The target is a DUF3303 domain-containing protein from Archaea.

Target sequence: MMAIMFFAYKELSEEEEEQAGKEWDELLEKLPEGIEITTVDHAFGTEYNGFLIIEAADFQTYLRFWKSLKDDIRWYVSRTRTIIGTER

Starting nanobody, numbered sequentially like the target: QVQLVESGGGLVQAGGSLRLSCAASGFTFSDAMMHWYRQAPGKEREWVAAISWSSGKTHYADSVKGRFTISRDNAKNTVYLQMNSLKPEDTAVYYCNVDIDINPLESEEYWGQGTQVTVSA

The two are predicted to dock like this:
């Protein structure tokens, strides 16, 4: 299954932005089995700054990951919107 | 109904300390990441601190790092902001904030009414 998660960043200082990037890189190194992520990022200053393409083995795997992901990123992400589907 | 009620604001001299509280109700507090924001007169609301639900991991804006401490008490459904070494630029209305997951796809943001902190030189 696939999810597309649109996200917007909080307004961050340069140092806060660097810290967020390091934490994101660490998260990508430790993704649970059955989860793959492609990050599509843009410049700050818009309602949505980018989106994640999340491939999950099944819906249960996605739900467990989604809760953990939000707990890790919400300090620097202000908004998300997610759509879910399957490949044809 | 979700409610967030801040308290503990007041007038304090520079170098002083205050502790803010935010009492939460109407949702599962132990499953929510809690935030503090502030808004100074004529400025946009800015993020101050966050505390995770799962581990109590904390994050701070650079402007308050080392001076402010966020904490939570899940038994009392309360989040705290300990503010030390206060400066005049910390003068603002401080807001408690939460994102609550409605379902796996959507979340909804809630704000308290705020508590005024005034730091005199």
């Amino acid at each position: 299954m696939m999810a597309i998660m649109f996200f917007a960043y909080k307004e961050l200082s340069e140092e806060e932005e660097e810290q967020a990037g390091k934490e994101w890189d660490e998260l990508l190194e430790k993704l649970p089995e059955g989860i793959e992520i492609t990050t599509v990022d843009h410049a700050f200053g818009t309602e949505y700054n980018g989106f994640l393409i999340i491939e999950a083995a099944d819906f249960q795997t996605y739900l467990r990951f989604w809760k953990s992901l939000k707990d890790d990123i919400r300090w620097y992400v202000s908004r998300t919107r997610t759509i879910i589907g399957t490949e044809r | 109904q979700v409610q967030l009620v801040e308290s503990g604001g007041g007038l304090v001299q520079a170098g002083g300390s205050l502790r803010l509280s935010c009492a939460a109700s109407g949702f599962t507090f132990s499953d929510a990441m809690m935030h503090w924001y502030r808004q100074a007169p004529g400025k946009e609301r800015e993020w101050v601190a966050a505390i995770s639900w799962s581990s109590g991991k904390t994050h701070y804006a650079d402007s308050v790092k080392g001076r402010f401490t966020i904490s939570r008490d899940n038994a009392k459904n309360t989040v705290y902001l300990q503010m030390n070494s206060l400066k005049p630029e910390d003068t603002a209305v401080y807001y408690c904030n939460v994102d609550i997951d409605i379902n796996p796809l959507e979340s909804e943001e809630y704000w308290g009414q705020g508590t005024q902190v005034t730091v005199s030189a």

All structures and outcomes here are computed predictions, not experimental measurements.

The first trial combines H35G in CDR1 with S54P and H59W in CDR2, and is predicted to greatly underperform the reference, the best design so far. In that starting design, the binder's His35 hydrogen-bonds to target Lys10, Ser54 to target Asp71, and His59 to target Glu23 and Trp75. The variant has no reliable pose, so the harm cannot be apportioned, although glycine and proline both lack the polar side chains these bonds use.

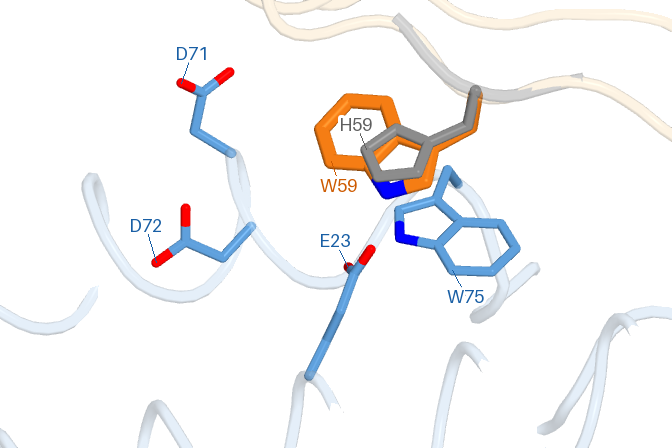
H59W laid onto the earlier pose near target Glu23 and Trp75, with the old side chain gray, the new one orange and target residues blue. Only one of the repeated predictions is pictured each time, with dashes for its possible hydrogen bonds; the discussion ignores those that don't recur across predictions.

Evaluating M33Y with S107I suggests better binding. The binder's Tyr33 rests on target Asp71 and Arg74, as methionine did. In CDR3, Ser107 hardly reached the target, whereas Ile107 lies against target Arg74, Val77, Arg79 and Thr80 and makes a backbone hydrogen bond to Thr80. Covering the nonpolar stems of the arginines plausibly helps, though neither edit is tested alone. Both enter the reference.

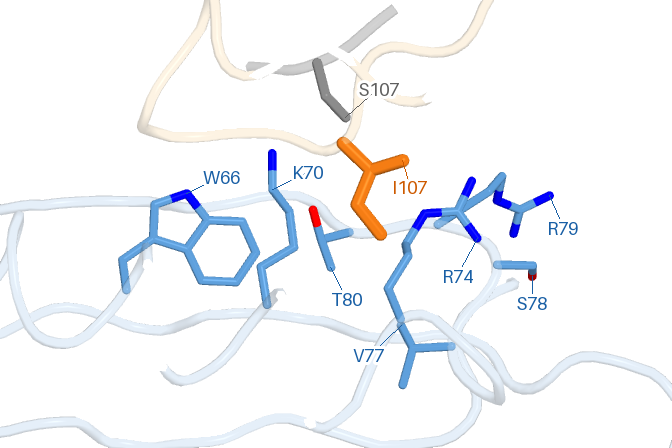
S107I beside target Arg74, Val77, Arg79 and Thr80.

If I100L and D101T are built into CDR3, the target is expected to find the binder a far looser partner. The binder's Ile100 only grazes target Lys70, while Asp101 forms salt bridges with target Lys67 and Lys70. Losing that charge or reshaping the loop could matter, but no dependable pose emerges to distinguish them.

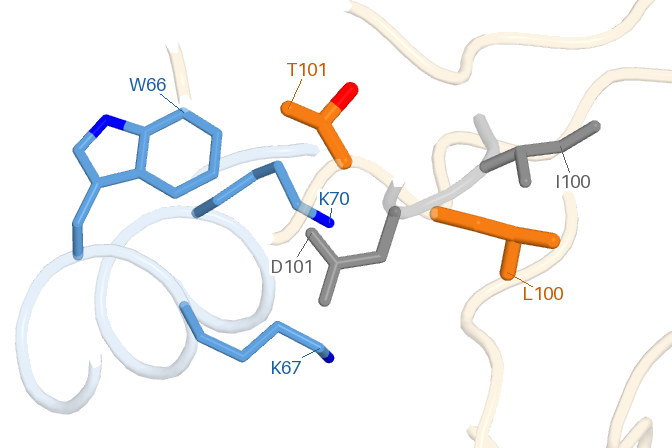
D101T and I100L near target Trp66, Lys67 and Lys70.

W53K, S54R and D99N leave the binder's predicted hold looser. Its Lys53 gains a salt bridge with target Asp71 but gives up tryptophan's packing on Lys67, and Arg54 loses serine's bond to Asp71. The binder's Asn99 trades salt bridges with target Lys70 and Arg74 for hydrogen bonds to Lys10, Arg74 and Val77. All three edits make the binder more positive, which probably suits this lysine- and arginine-rich surface poorly.

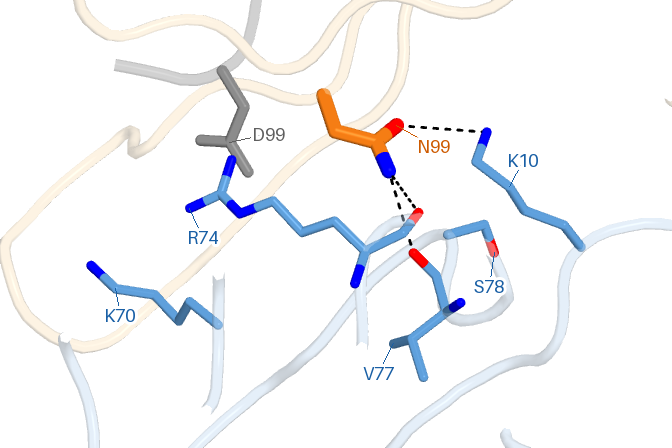
D99N among target Lys10, Lys70, Arg74 and Val77.

The CDR3 pair P104I and E106Y is predicted to underperform the reference. The binder's Pro104 sits on target Leu63 with a backbone bond to Trp66, and Glu106 hydrogen-bonds along the target strand from Thr80 to Thr82. The variant cannot be placed with confidence, leaving the cause open.

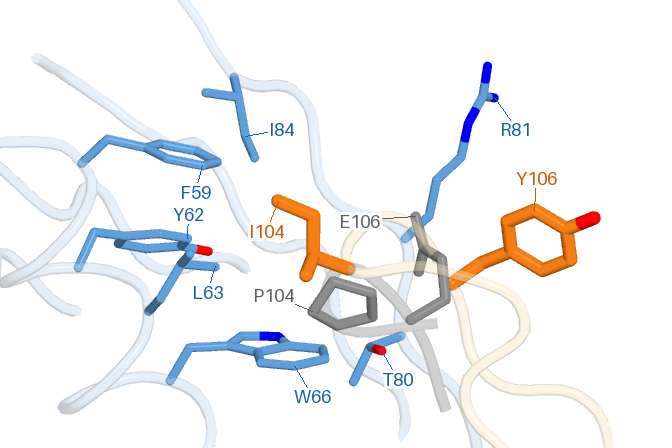
P104I and E106Y near target Leu63, Trp66, Thr80 and Arg81.

Assessing S52G, W53Y and L105Y suggests much better binding. In CDR2, binder position 52 stays marginal, while Tyr53 keeps tryptophan's packing on target Lys67 and Asp71, adds Lys70, and hydrogen-bonds to the backbone of Lys67 and Asp71. In CDR3, Tyr105 packs on target Ile84 as leucine did and now pairs backbone to backbone with Thr82. A closer fit to both helix and strand may explain the gain, and all three edits are carried forward.

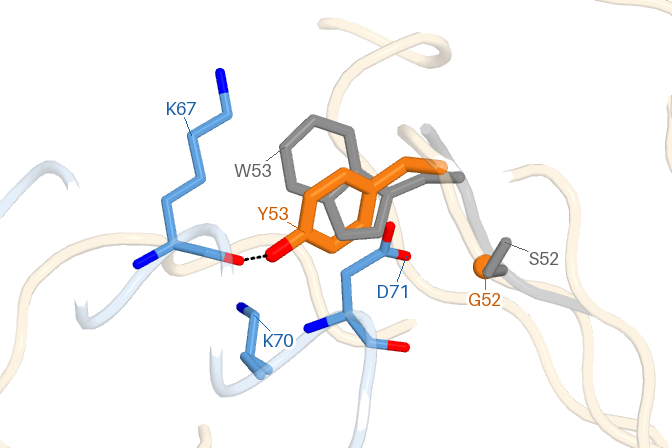
W53Y and S52G beside target Lys67, Lys70 and Asp71.

If P104I and E106Y are introduced into this new reference, the target is expected to find it a much looser partner. The binder's Ile104 contacts target Phe59, Leu63 and Ile84, but forgoes proline's packing on Tyr62 and Trp66 and its backbone bond to Thr82. Its Tyr106 packs on and hydrogen-bonds to target Arg81, which glutamate scarcely touched. Farther away, the binder's His35 stops packing on target Lys10 and Arg74, so local gains may come at the expense of the overall fit.

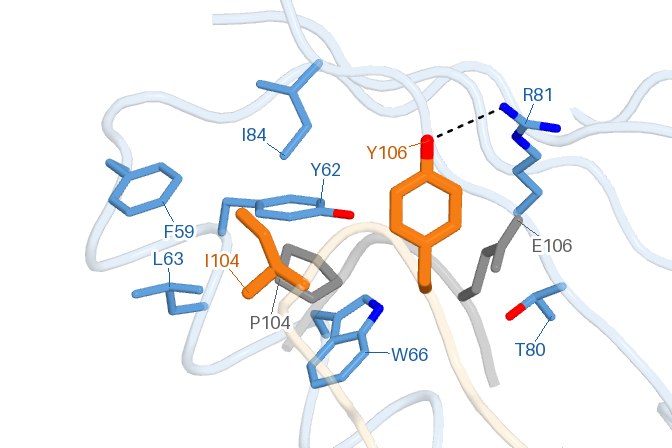
P104I and E106Y with target Phe59, Leu63, Trp66, Arg81 and Ile84.

D101T and P104I together leave the modelled hold tighter. The binder's Asp101, by now only brushing the target, becomes a threonine that packs on target Lys70. Its Ile104 meets target Phe59, Leu63, Trp66 and Ile84, a hydrophobic patch suited to a branched nonpolar side chain. Both edits join the reference. Each previously appeared in a losing combination, so its value seems to depend on the surrounding residues.

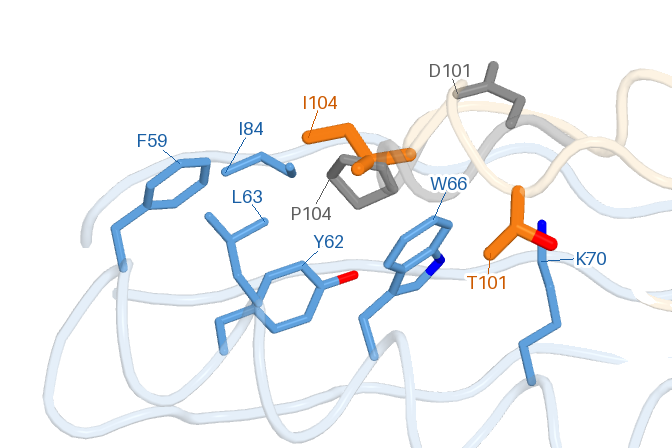
P104I and D101T with target Phe59, Leu63, Trp66, Lys70 and Ile84.

The set G52R and I104L is predicted to fall far below the reference, and yields no trustworthy pose. The binder's Gly52 lies at the edge of target Asp71, where arginine may lack room despite its complementary charge. Leucine at binder position 104 keeps the hydrophobicity but moves the branch point, possibly spoiling the fit against target Phe59 and Trp66.

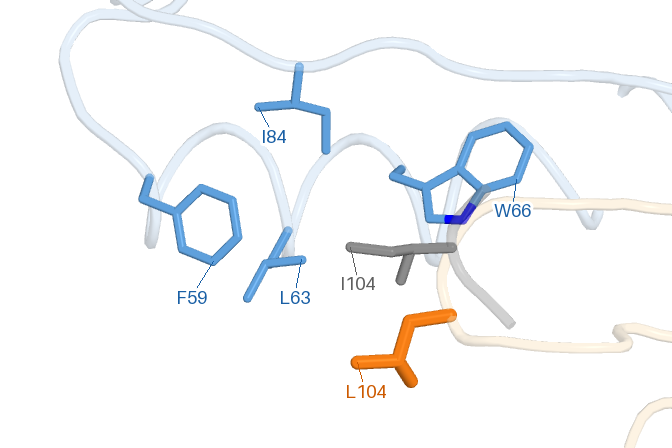
I104L beside target Phe59, Leu63, Trp66 and Ile84.

Modelling N97S, T101S and N103S in CDR3 suggests much poorer binding. Both binder asparagines were peripheral, and their replacements touch the target little or not at all. The binder's Ser101 meets target Trp66 and hydrogen-bonds to Lys70 instead of packing on it, while His35 and Tyr53 lose contacts elsewhere. The larger residues may have supported the loop's shape.

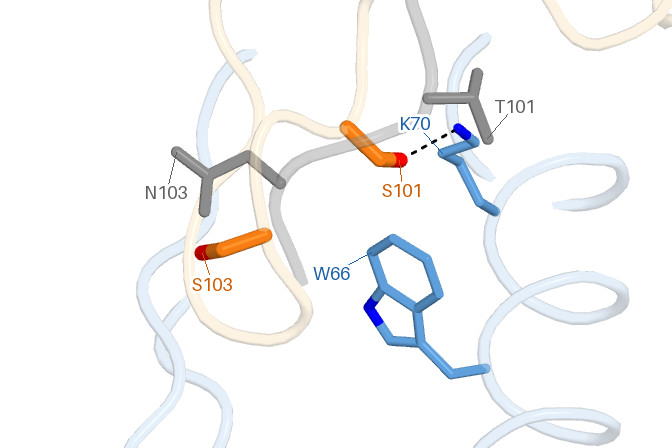
T101S and N103S near target Trp66 and Lys70.

If Y105F and E106K are engineered into the binder, the target is expected to find it a far looser partner. The first edit removes the hydroxyl of the binder residue lying on target Ile84. The second reverses the charge of Glu106, which in the current reference forms a salt bridge with target Arg81. Repulsion is a reasonable suspect, but there is no credible pose to confirm it.

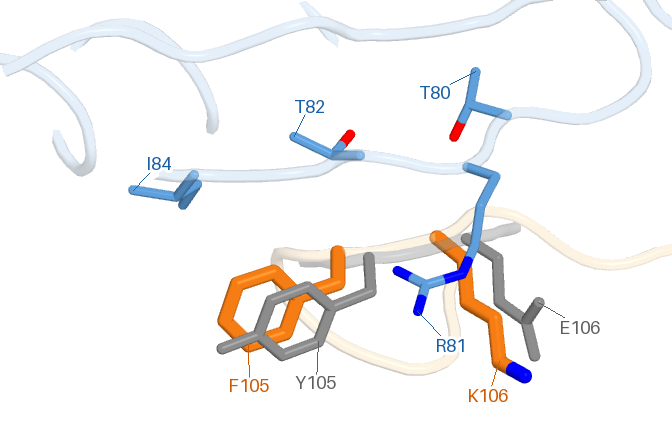
Y105F and E106K near target Arg81, Thr82 and Ile84.

Y53L and I102L leave the predicted hold much looser, and the complex uncertain. The binder's Ile102 barely meets target Trp66, whereas Tyr53 packs on and hydrogen-bonds to target Lys67 and Asp71. Leucine offers neither ring nor hydroxyl, making Y53L the likelier cause, though it is not isolated.

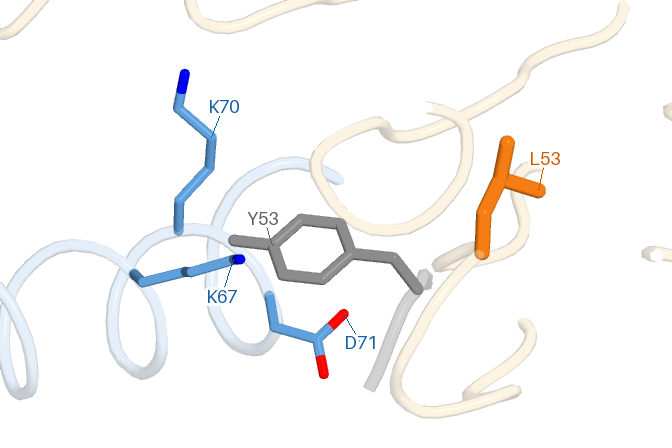
Y53L laid onto the earlier pose beside target Lys67, Lys70 and Asp71.

The pair D31S and T101D is predicted to underperform the reference by a wide margin. In CDR1, the binder's Ser31 loses aspartate's salt bridge with target Lys67. The restored Asp101 bridges to target Lys70 and Arg74, yet the binder's His35 loses its packing on target Lys10 and Arg74, and Tyr53 loses a bond to target Asp71. The new salt bridges apparently do not compensate.

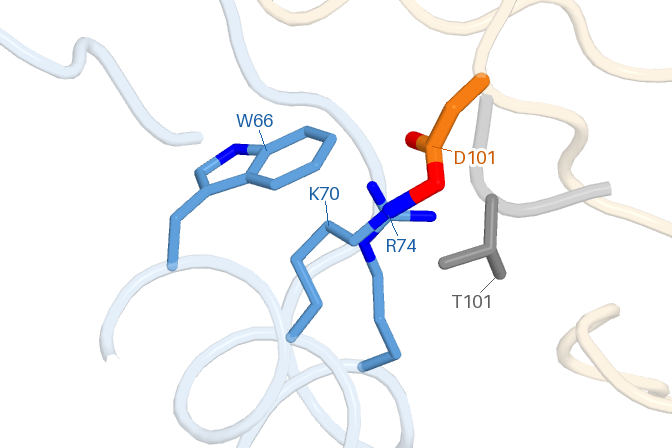
T101D among target Trp66, Lys70 and Arg74.

Evaluating S55T, T101D and Y105N suggests much poorer binding. In CDR2, the binder's Thr55 retains only the backbone bond of serine's two links to target Asp71, and Asp101 again bridges to target Lys70. The binder's Asn105 touches target Thr82 but loses both the backbone pairing with it and the packing on Ile84, which probably weakens CDR3's attachment to the strand.

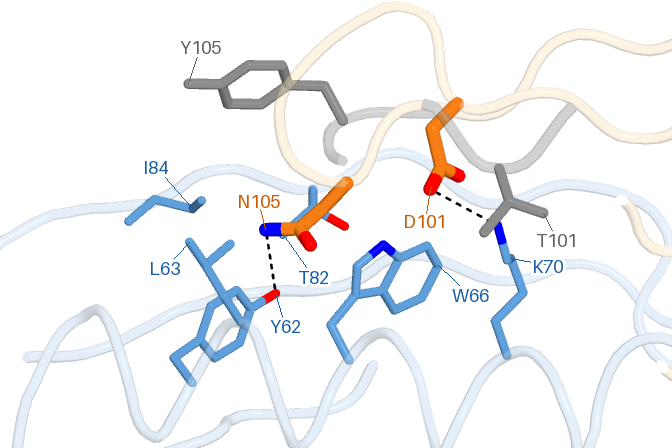
Y105N and T101D with target Lys70, Thr82 and Ile84.

If G52N and Y105S are introduced, the target is expected to find the binder a much looser partner. The binder's Asn52 gains packing and a hydrogen bond with target Asp71. Its Ser105 bonds to the backbone of target Thr82 but, like asparagine, leaves Ile84 uncovered, while Tyr33 and His35 lose packing elsewhere. Extra polar contacts seem a poor exchange for this buried surface.

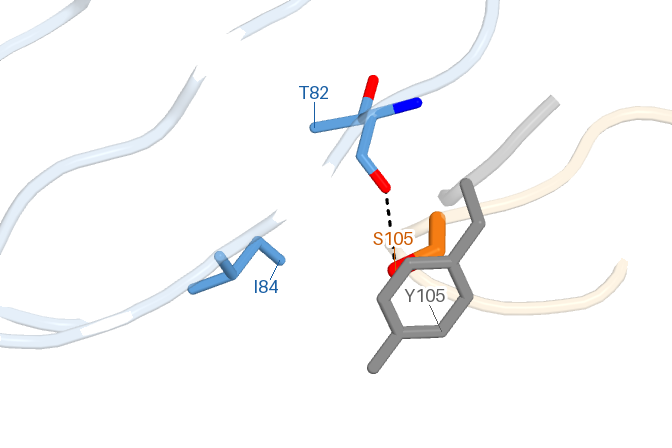
Y105S beside target Thr82 and Ile84.

T101D, E106Y and I107S leave the computed hold far looser. The binder's Asp101 forms salt bridges with target Lys67, Lys70 and Arg74, but its Asp31 loses the one with Lys67, and Tyr106 keeps only packing on target Arg81. The binder's Ser107 hydrogen-bonds to target Thr80 and Arg81 while surrendering isoleucine's packing on Arg74, Arg79 and Thr80. Again, added polar bonds appear not to repay lost nonpolar contact.

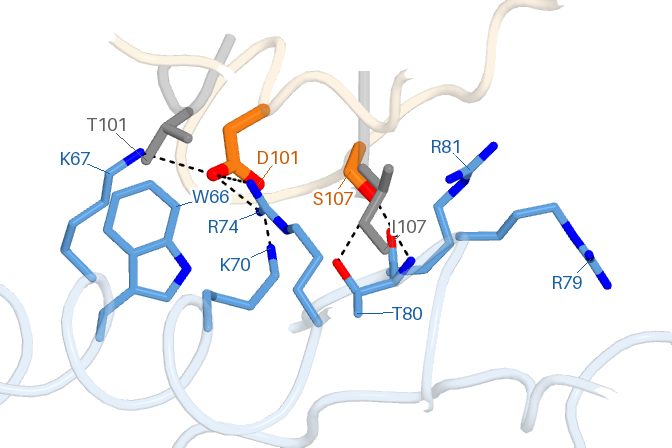
I107S and T101D with target Lys70, Arg74, Arg79 and Thr80.

The set D31N and N97E is predicted to perform far worse than the reference, with no reliable pose. D31N removes the binder's charge opposite target Lys67. N97E adds one at the base of CDR3, where asparagine only grazes target Arg74 and a carboxylate might be buried without a partner. Either could be responsible.

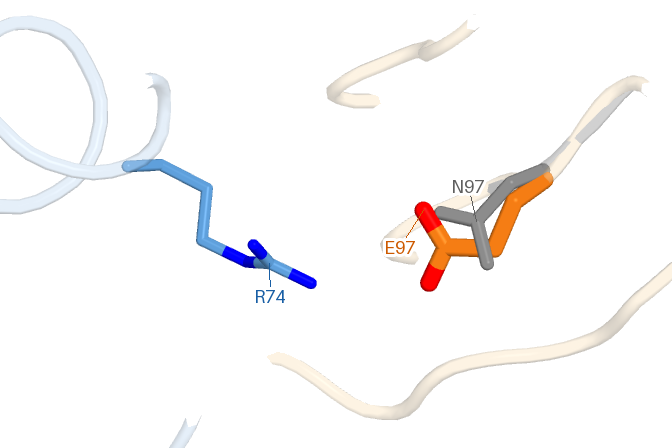
N97E laid onto the earlier pose near target Arg74.

Assessing I102V with Y105I suggests poorer binding. The binder's Val102 remains marginal at target Trp66. Its Ile105 only skims target Thr80 and Thr82, losing tyrosine's backbone pairing and its contact with Ile84. Hydrophobicity alone thus seems insufficient at this position.

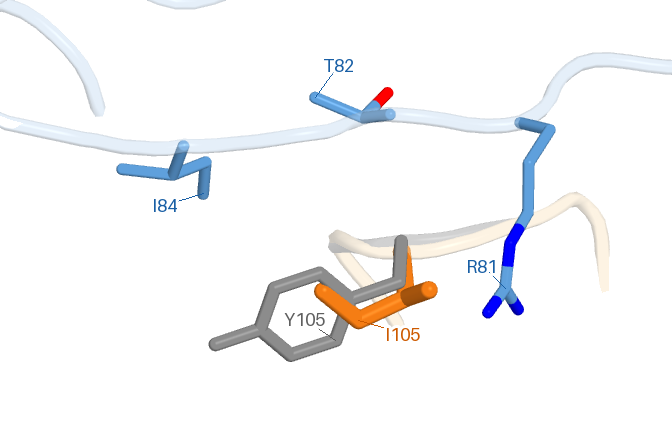
Y105I near target Arg81, Thr82 and Ile84.

If Y53R and Y105L are built in, the target is expected to find the binder a far looser partner. The edits remove the binder's tyrosines on target Asp71 and Ile84, and the variant has no dependable pose. Leucine served at position 105 in earlier references, so suspicion leans toward the binder's Arg53, whose charge would sit near target Lys67 and Lys70.

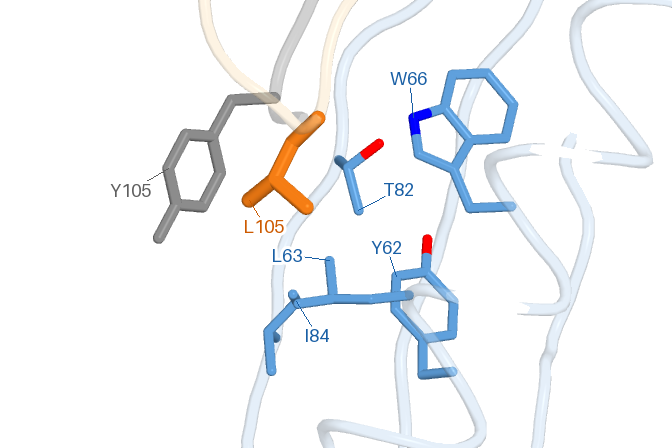
Y105L laid onto the earlier pose near target Trp66, Thr82 and Ile84.

The best design overall comes from the eighth trial and carries M33Y, S52G, W53Y, D101T, P104I, L105Y and S107I. It is predicted to bind far better than the starting nanobody, with a confidently modelled interface.

Final sequence: QVQLVESGGGLVQAGGSLRLSCAASGFTFSDAYMHWYRQAPGKEREWVAAIGYSSGKTHYADSVKGRFTISRDNAKNTVYLQMNSLKPEDTAVYYCNVDITINIYEIEEYWGQGTQVTVSA

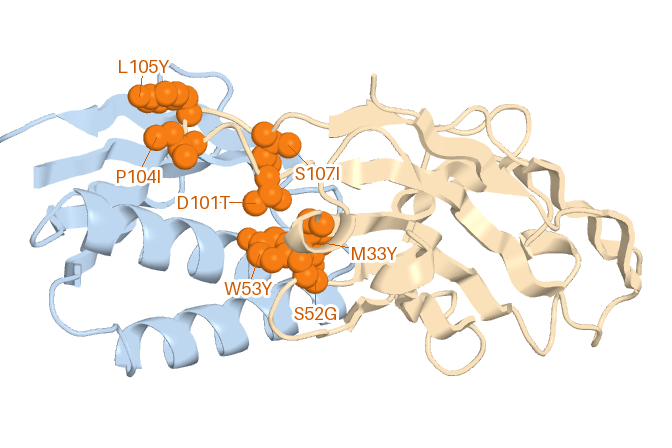
The final complex, with the target pale blue, the binder pale orange and side chains that differ from the start as orange spheres.

The predictions favor a binder that packs against both the target's helix and its neighboring strand. In CDR3, this means a branched hydrophobic residue at 104 for target Phe59, Leu63, Trp66 and Ile84, tyrosine at 105 covering Ile84 and pairing with Thr82, and isoleucine at 107 against Arg74, Arg79 and Thr80. With Ile104 in place, they favor threonine at binder position 101, resting on target Lys70.

Around target Asp71, the favored binder has tyrosines at 33 and 53, glycine at 52 and serines at 54 and 55. Its His35, Trp47 and His59 complete the contact with target Lys10 and Trp75, and acidic residues at 31, 99, 106 and 109 meet target Lys67, Lys70, Arg74 and Arg81.

The predictions disfavor adding positive charge near those basic residues, replacing the tyrosines at binder positions 53 and 105, and exchanging nonpolar packing for extra polar bonds. Since every trial changed several residues, these preferences hold most firmly as a combination.